The target is a DUF4398 domain-containing protein from a Porphyromonadaceae bacterium.

Target sequence: MKKMTGLSMVLAGYFLMISCGGIDSDAKKAAELTNQSIRQSVDLELEKSQKTYHKAQALIEKHKNTKTWNEFNRLYKMYRDQEKASPEP

Starting nanobody (VHH) binder, numbered sequentially along the chain: QVQLAETGGGLVQPGGARTLSCAASESISNFNILGWYRQAPGKPRELVAEIVLGWLTLYGDSLKGRFTISRDNAANTVNLQMNNLAPEDTALYYCNAERYRGGRWYAYWGQGTQVTVSS

Computed backbone of the complex, before any changes:
């Protein structure tokens, strides 16, 4: 995520913080919630896991069937994959 | 070692239907995520559909309500029902399984099954 703001080097744009924040932040949060729900399931916190997953689904449904879906889905997958290890043979 | 094997690909006419099946070398209940992806030539691999923790989740604007993922515990398979196929659905379709274990995520992939839609 860029932190630059303004018009000069210290005035770099606001853009990524404001206009794209909805899609990017929603995708990041949905991905984090999905991974969290799985960790909760592995830890046998099943009711908590289900509630966490439903929160992720709400963010996903917000973008489904809208013009933002392709960008959301791409970002969501990217954030989902950030911590995953390669499979063991 | 986890092995995934896709079946059901082949040549199909526009408007047709096809079911892809993915058999796993161990119980599909051992995975937290089961999914289908596809990759057309020259394009990145994209999610078609996934089931997370036994819950159905469908992704992909290109699905247009035509594709359904399901699990068959008796057969130990994950299936993708594809209806009203069009040339843009031509791709190599991959089965995916993922699990979180020991603080780490693991992902497994099949070799893919080709679906070709042309008259």
């Amino acid at each position: 995520m860029k932190k630059m703001t303004g018009l000069s080097m210290v005035l770099a744009g606001y853009f990524l913080m404001i206009s794209c924040g909805g899609i990017d932040s929603d995708a990041k949060k949905a991905a984090e919630l999905t991974n969290q729900s799985i960790r909760q399931s592995v830890d046998l916190e099943l009711e908590k896991s289900q509630k966490t997953y439903h929160k992720a689904q709400a963010l996903i449904e917000k973008h489904k069937n809208t013009k933002t879906w392709n960008e959301f889905n791409r970002l969501y997958k990217m954030y989902r994959d950030q911590e995953k290890a390669s499979p063991e043979p | 070692q986890v092995q995934l094997a896709e079946t059901g690909g082949g040549l199909v006419q526009p408007g047709g239907a096809r079911t892809l099946s993915c058999a796993a070398s161990e119980s599909i209940s051992n995975f937290n995520i089961l999914g289908w992806y596809r990759q057309a030539p020259g394009k990145p691999r994209e999610l078609v559909a996934e089931i997370v923790l036994g819950w159905l989740t469908l992704y992909g604007d290109s699905l247009k309500g035509r594709f359904t993922i399901s699990r068959d515990n008796a057969a130990n398979t994950v299936n993708l029902q594809m209806n009203n196929l069009a040339p843009e659905d031509t791709a190599l379709y991959y089965c995916n399984a993922e699990r979180y274990r020991g603080g780490r995520w693991y992902a497994y992939w099949g070799q893919g099954t080709q679906v070709t839609v042309s008259s």

All structures and outcomes are computed rather than measured, with each edit's effect inferred from the predicted interface.

## Round 1: Y100Q

The binder's CDR3 edit Y100Q ranks worse than the starting sequence. Y100 lies against target R39 and V42, whereas the glutamine variant cannot be placed reliably on the target. A broad, flat side chain probably covers these residues better than a small amide.

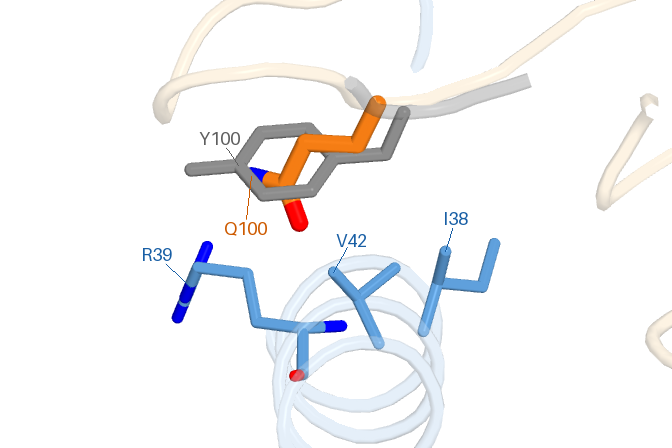
Y100Q beside target I38, R39 and V42, with the old side chain gray, the new one orange and target residues blue. Only one of the repeated predictions is pictured each time, with dashes for its possible hydrogen bonds; the discussion ignores those that don't recur across predictions.

## Round 2: Y100G

For Y100G, the predicted effect is negative. Glycine removes the ring that rests on target R39 and V42, and the binding pose again becomes uncertain. Lost packing and a looser backbone may both contribute. The starting sequence remains the parent sequence.

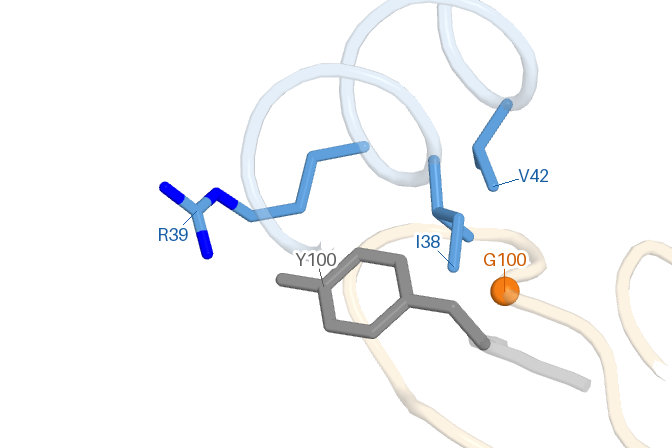
Y100G with target I38, R39 and V42.

## Round 3: V52I

V52I, in CDR2, is predicted to strengthen binding. Valine contacts target I38 and Y53; isoleucine, one carbon larger, reaches T34, I38 and R80 as the pose shifts. Binder L56 gains packing against target I60, and binder D61 trades contact with target W69 for a hydrogen bond to N73. A little more hydrophobic bulk appears to seat the loop better, and I52 is carried forward.

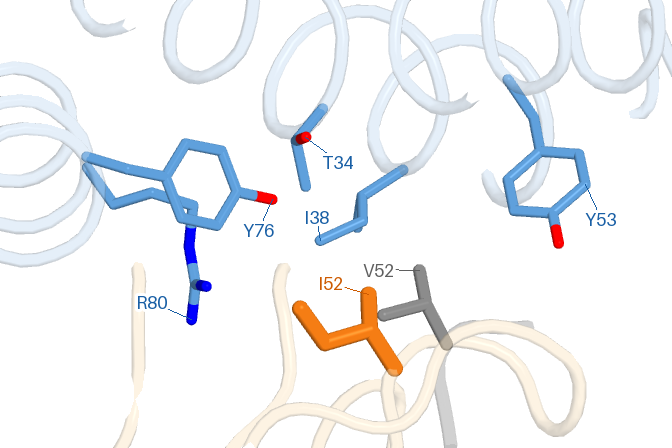
V52I among target T34, I38, Y53, Y76 and R80.

## Round 4: L53M and A107I

Together, L53M in CDR2 and A107I in CDR3 rank far better than the parent sequence. L53 touches target S37, I38 and S41, while M53 here retains only I38. A107 has no consistent partner, but I107 packs against target K84, whose long hydrocarbon stem can accommodate a nonpolar neighbor. Binder I52 also leaves target T34 and I38. Neither edit is tested alone, so the gain belongs to the pair, and both are kept.

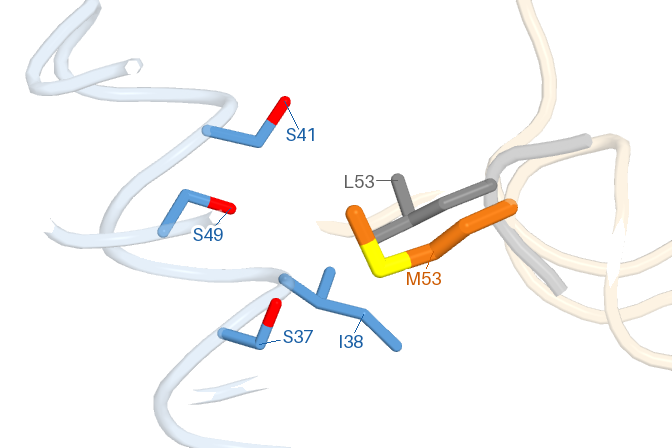
L53M near target S37, I38, S41 and S49.

## Round 5: I28V

The predicted effect of I28V is neutral. Neither side chain at this CDR1 position makes steady contact with the target, so trimming a carbon probably matters little. The parent sequence keeps I28.

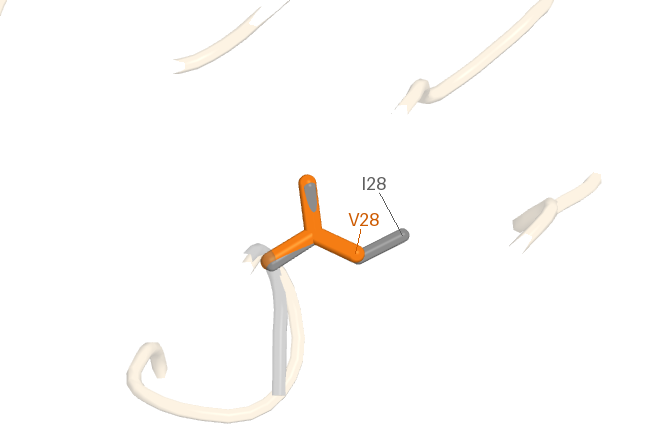
I28V, with no target residue close enough to draw.

## Round 6: W55R

W55R, in CDR2, is predicted to stabilize the complex. Tryptophan rests on target Y53; arginine preserves that contact and adds a hydrogen bond to Q50. In CDR3, binder R104 gains contact with target E88, and W105 hydrogen-bonds to target E83. A flexible chain may fit along Y53 more easily than a rigid ring, although the gain cannot be assigned to any one contact. R55 joins the parent sequence.

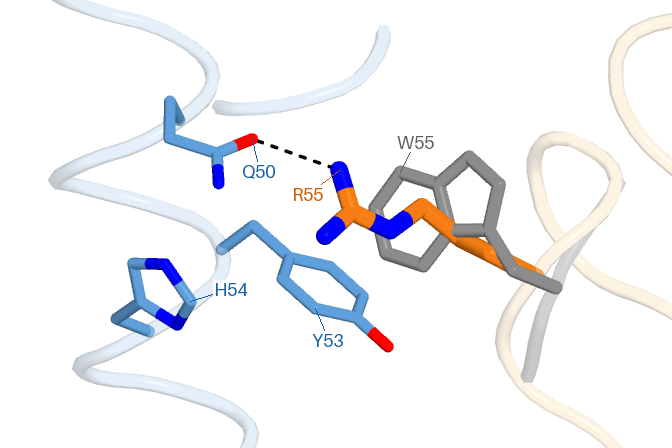
W55R beside target Q50, Y53 and H54.

## Round 7: E98D

Shortening a CDR3 acid with E98D is predicted to weaken binding sharply. Both residues form a salt bridge with target K84, but aspartate no longer packs against it and sits near the like-charged D81. Binder L47 and I52 also lose their respective contacts with target K77 and R80. Glutamate's extra reach may let it pair with K84 while avoiding repulsion, and E98 is retained.

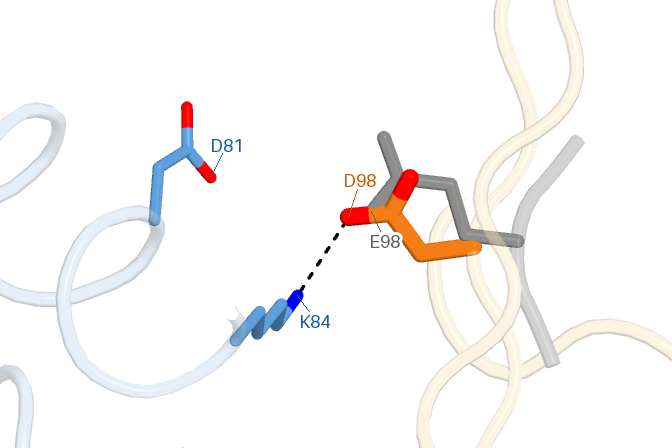
E98D with target D81 and K84.

## Round 8: I52Y

I52Y ranks far worse than the parent sequence. Tyrosine exchanges isoleucine's packing on target R80 for contacts with T34, I38 and Y53 and a hydrogen bond to S37. However, the pose shifts, the bond from binder R55 to target Q50 breaks, and binder E98 approaches the target's acidic D81. The ring seems too bulky to fit without displacing its neighbors, so the edit is dropped.

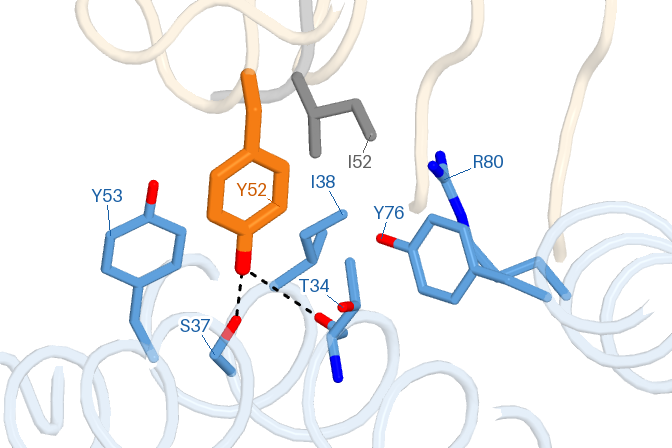
I52Y among target T34, S37, I38, Y53, Y76 and R80.

## Round 9: W105Y

The CDR3 edit W105Y has a strongly negative predicted effect. Tryptophan spans target I38, E83 and K84 and hydrogen-bonds to E83. Tyrosine keeps I38 and K84 but gives up E83, bonding instead to the backbone of target N35 and, through its own backbone, to A85. The pose moves, and binder L47, I52 and L58 lose packing contacts. The larger indole may be needed to hold the binder in register, so W105 stays.

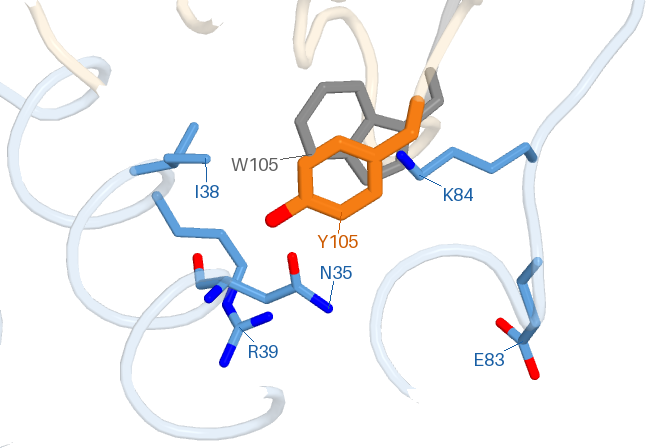
W105Y with target N35, I38, R39, E83 and K84.

## Round 10: R55Q

R55Q ranks level with the parent sequence and is not adopted. Like arginine, glutamine lies against target Y53 and hydrogen-bonds to Q50, which suggests that positive charge is unnecessary here. Binder R104 loses contact with target E88 at no evident cost.

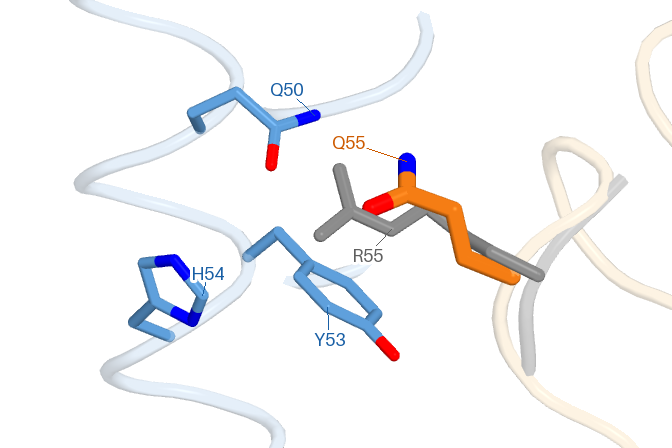
R55Q beside target Q50, Y53 and H54.

## Round 11: I52R and R55L

Combining I52R with R55L is predicted to destabilize the complex severely. In the parent sequence, I52 contacts target R80 and R55 engages Q50 and Y53; the variant has no dependable pose from which to read new contacts. Arginine at 52 could be repelled by R80, and branched leucine might fit poorly at 55, but the effects cannot be separated. Both edits are discarded.

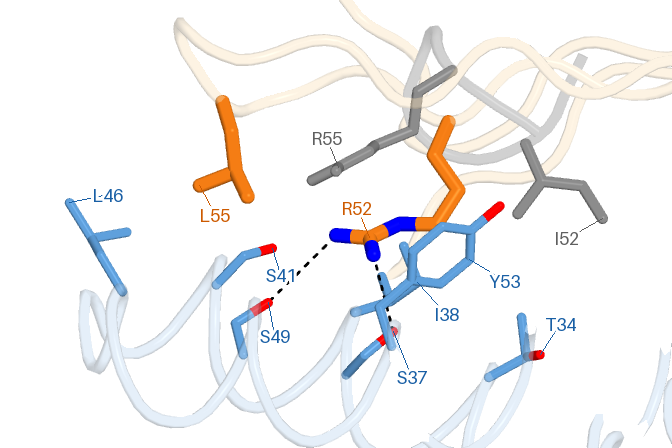
I52R and R55L near target T34, S37, I38, S41 and Y53.

## Round 12: S29L

S29L is predicted to leave binding essentially unchanged. Neither serine nor leucine at this CDR1 position engages the target consistently, so the added hydrophobic surface has no partner. The parent sequence keeps S29.

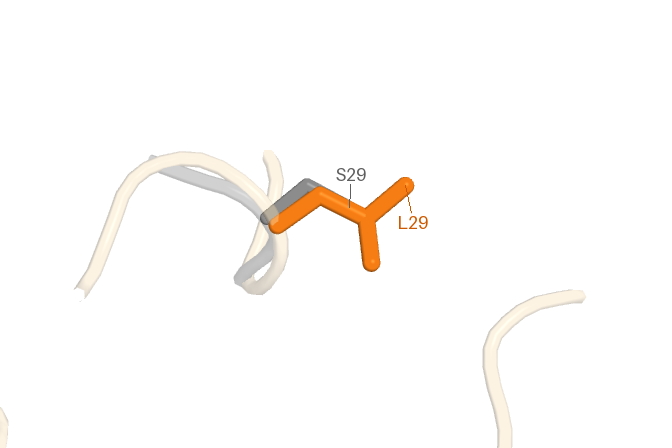
S29L, with no target residue within drawing range.

## Round 13: R55M

With R55M, the design ranks about the same as the parent sequence. Methionine maintains the packing on target Y53 but cannot reproduce arginine's hydrogen bond to Q50. That bond therefore seems dispensable, and a flexible, unbranched chain may be the more important feature. R55 remains in place.

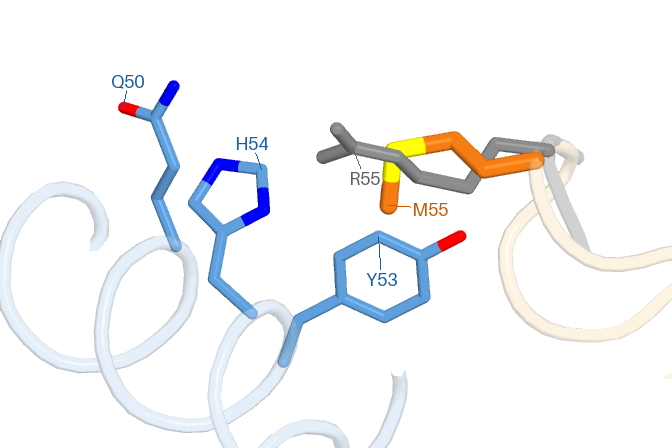
R55M beside target Q50, Y53 and H54.

## Round 14: R55Y

R55Y is predicted to weaken binding substantially and is not kept. Tyrosine contacts target Y53 without bonding to Q50, as methionine does, so these local contacts do not explain the difference. Elsewhere, binder I52 leaves target R80, L58 leaves target W69, and W105 loses its bond to target E83. A rigid ring may disturb the wider fit, consistent with the earlier benefit of replacing tryptophan.

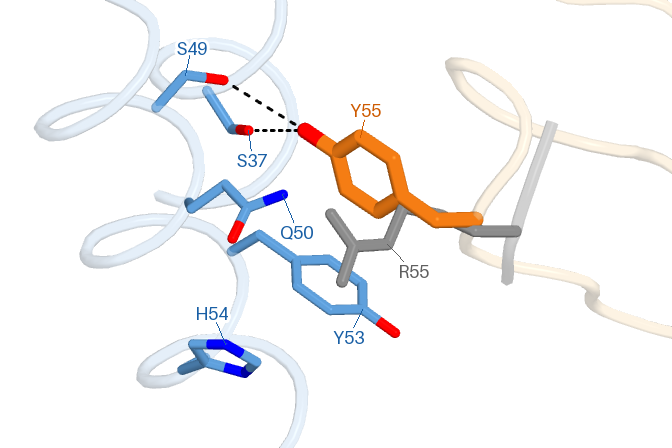
R55Y among target S37, S49, Q50, Y53 and H54.

## Round 15: I33D

For I33D in CDR1, the predicted effect is strongly negative. Isoleucine packs against target I38, whereas aspartate forms salt bridges with R80 and K84. Binder E50 switches its own salt bridge from target R80 to K77. The new ion pairs apparently fail to repay the loss of hydrophobic packing and the cost of stripping water from a charge. I33 is retained.

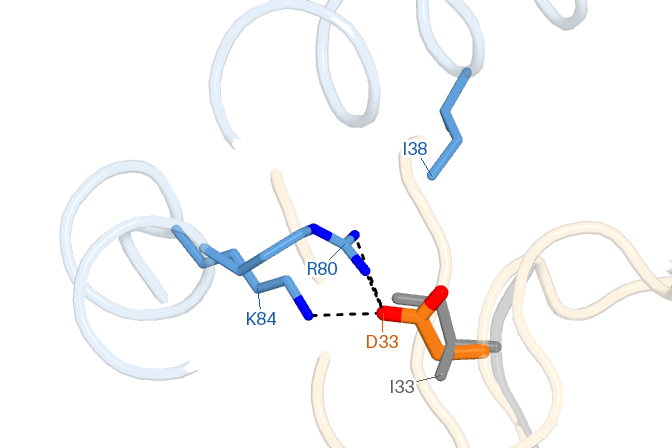
I33D with target I38, R80 and K84.

## Round 16: I52D and R104H

The pair I52D and R104H ranks far worse and is set aside. D52 gives up packing on target R80 and only grazes T34, while H104 in CDR3 loses arginine's contact with target E88. The hydrogen bonds from binder R55 and W105 to target Q50 and E83 also disappear. Because the E88 contact is lost harmlessly in other rounds, I52D is the likelier cause, although neither edit is isolated.

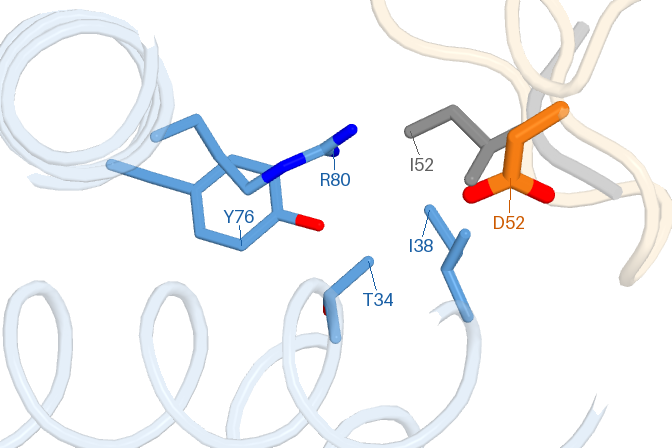
I52D near target T34, I38, Y76 and R80.

## Round 17: R55K and Y100R

R55K with Y100R has a neutral predicted effect. K55 reproduces arginine's contacts with target Q50 and Y53. R100 keeps tyrosine's packing on target R39, loses V42 and adds a salt bridge to E83. Its long chain and flat tip may stand in for the ring, though compensation between the edits is possible. The parent sequence is unchanged.

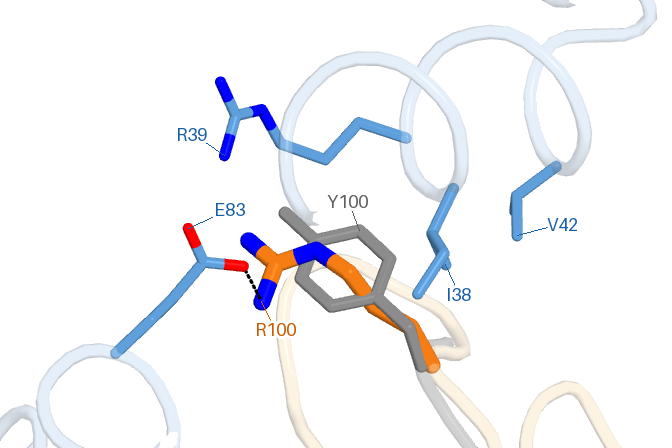
Y100R with target I38, R39, V42 and E83.

## Round 18: N32R

N32R, in CDR1, is predicted to destabilize the complex. Asparagine touches target I38; arginine keeps that contact, reaches V42 and hydrogen-bonds to S41. Binder L47 and E98 meanwhile lose packing on target K77 and K84, respectively. The longer side chain may gain locally at the expense of the overall fit, though the contacts give no clear explanation. N32 stays.

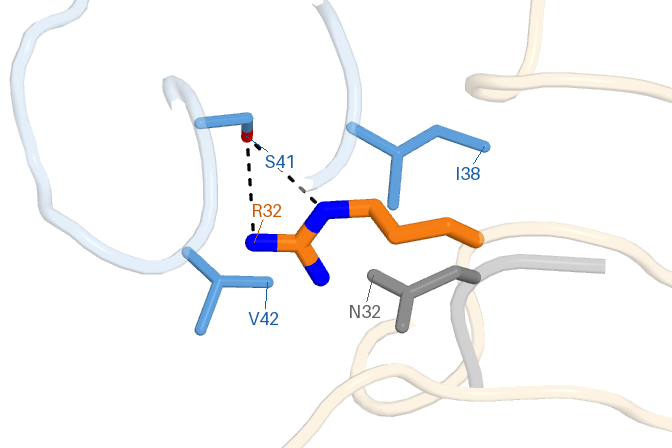
N32R beside target I38, S41 and V42.

## Round 19: R55F and Y100K

R55F and Y100K together are predicted to weaken binding greatly. F55 retains target Y53 but loses the bond to Q50. K100 forms a salt bridge with target E83, yet replaces tyrosine's packing on R39 and V42 with a like charge near R39. Binder I33 also leaves target I38. Either the ring at 55 or the repulsion at 100 could be responsible, and neither edit is kept.

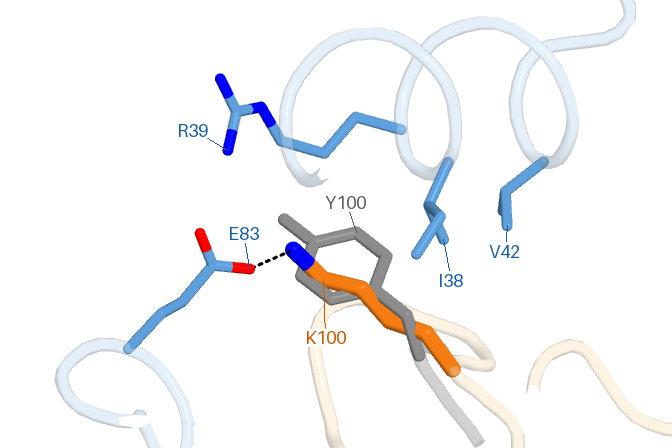
Y100K with target I38, R39, V42 and E83.

## Final design and target preferences

The best design is the one from round 6, carrying V52I, L53M, W55R and A107I. It ranks far better than the starting sequence, and its interface is predicted with confidence.

Final sequence: QVQLAETGGGLVQPGGARTLSCAASESISNFNILGWYRQAPGKPRELVAEIIMGRLTLYGDSLKGRFTISRDNAANTVNLQMNNLAPEDTALYYCNAERYRGGRWYIYWGQGTQVTVSS

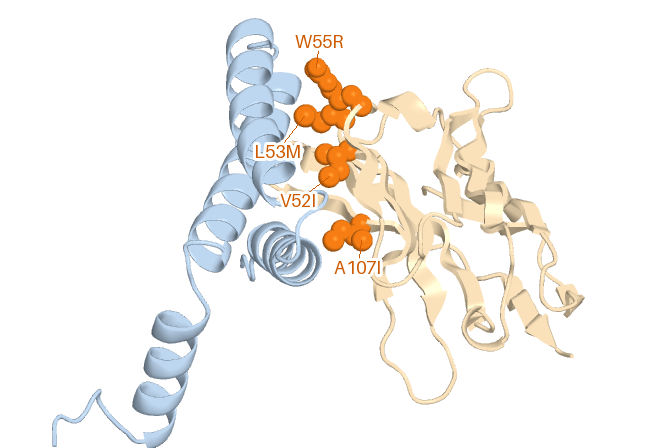
The final complex, with the target pale blue, the binder pale orange and side chains that differ from the start as orange spheres.

The predictions favor a binder that packs closely against the target's helices, with binder N32, I33, M53 and W105 gathered around target I38. They prefer a hydrophobic residue at 33, isoleucine at 52 against target R80, and tryptophan at 105 reaching target E83 and K84. M53 and I107 are favored as a pair. Position 55 suits a flexible, unbranched side chain along target Y53, and position 100 a large, flat-ended one against target R39.

The target's basic residues are met by binder E50 at R80 and E98 at K84, where glutamate is preferred to aspartate. Framework Y37 and L47 contact target K77, though these binder positions are untested. The edits tried at 28 and 29 make little difference.

The predictions disfavor aromatic rings at 52 and 55, smaller side chains at 100 and 105, arginine at 32, and charge at 33 and probably 52. Extra hydrogen bonds or salt bridges tend not to help when they come at the cost of existing packing.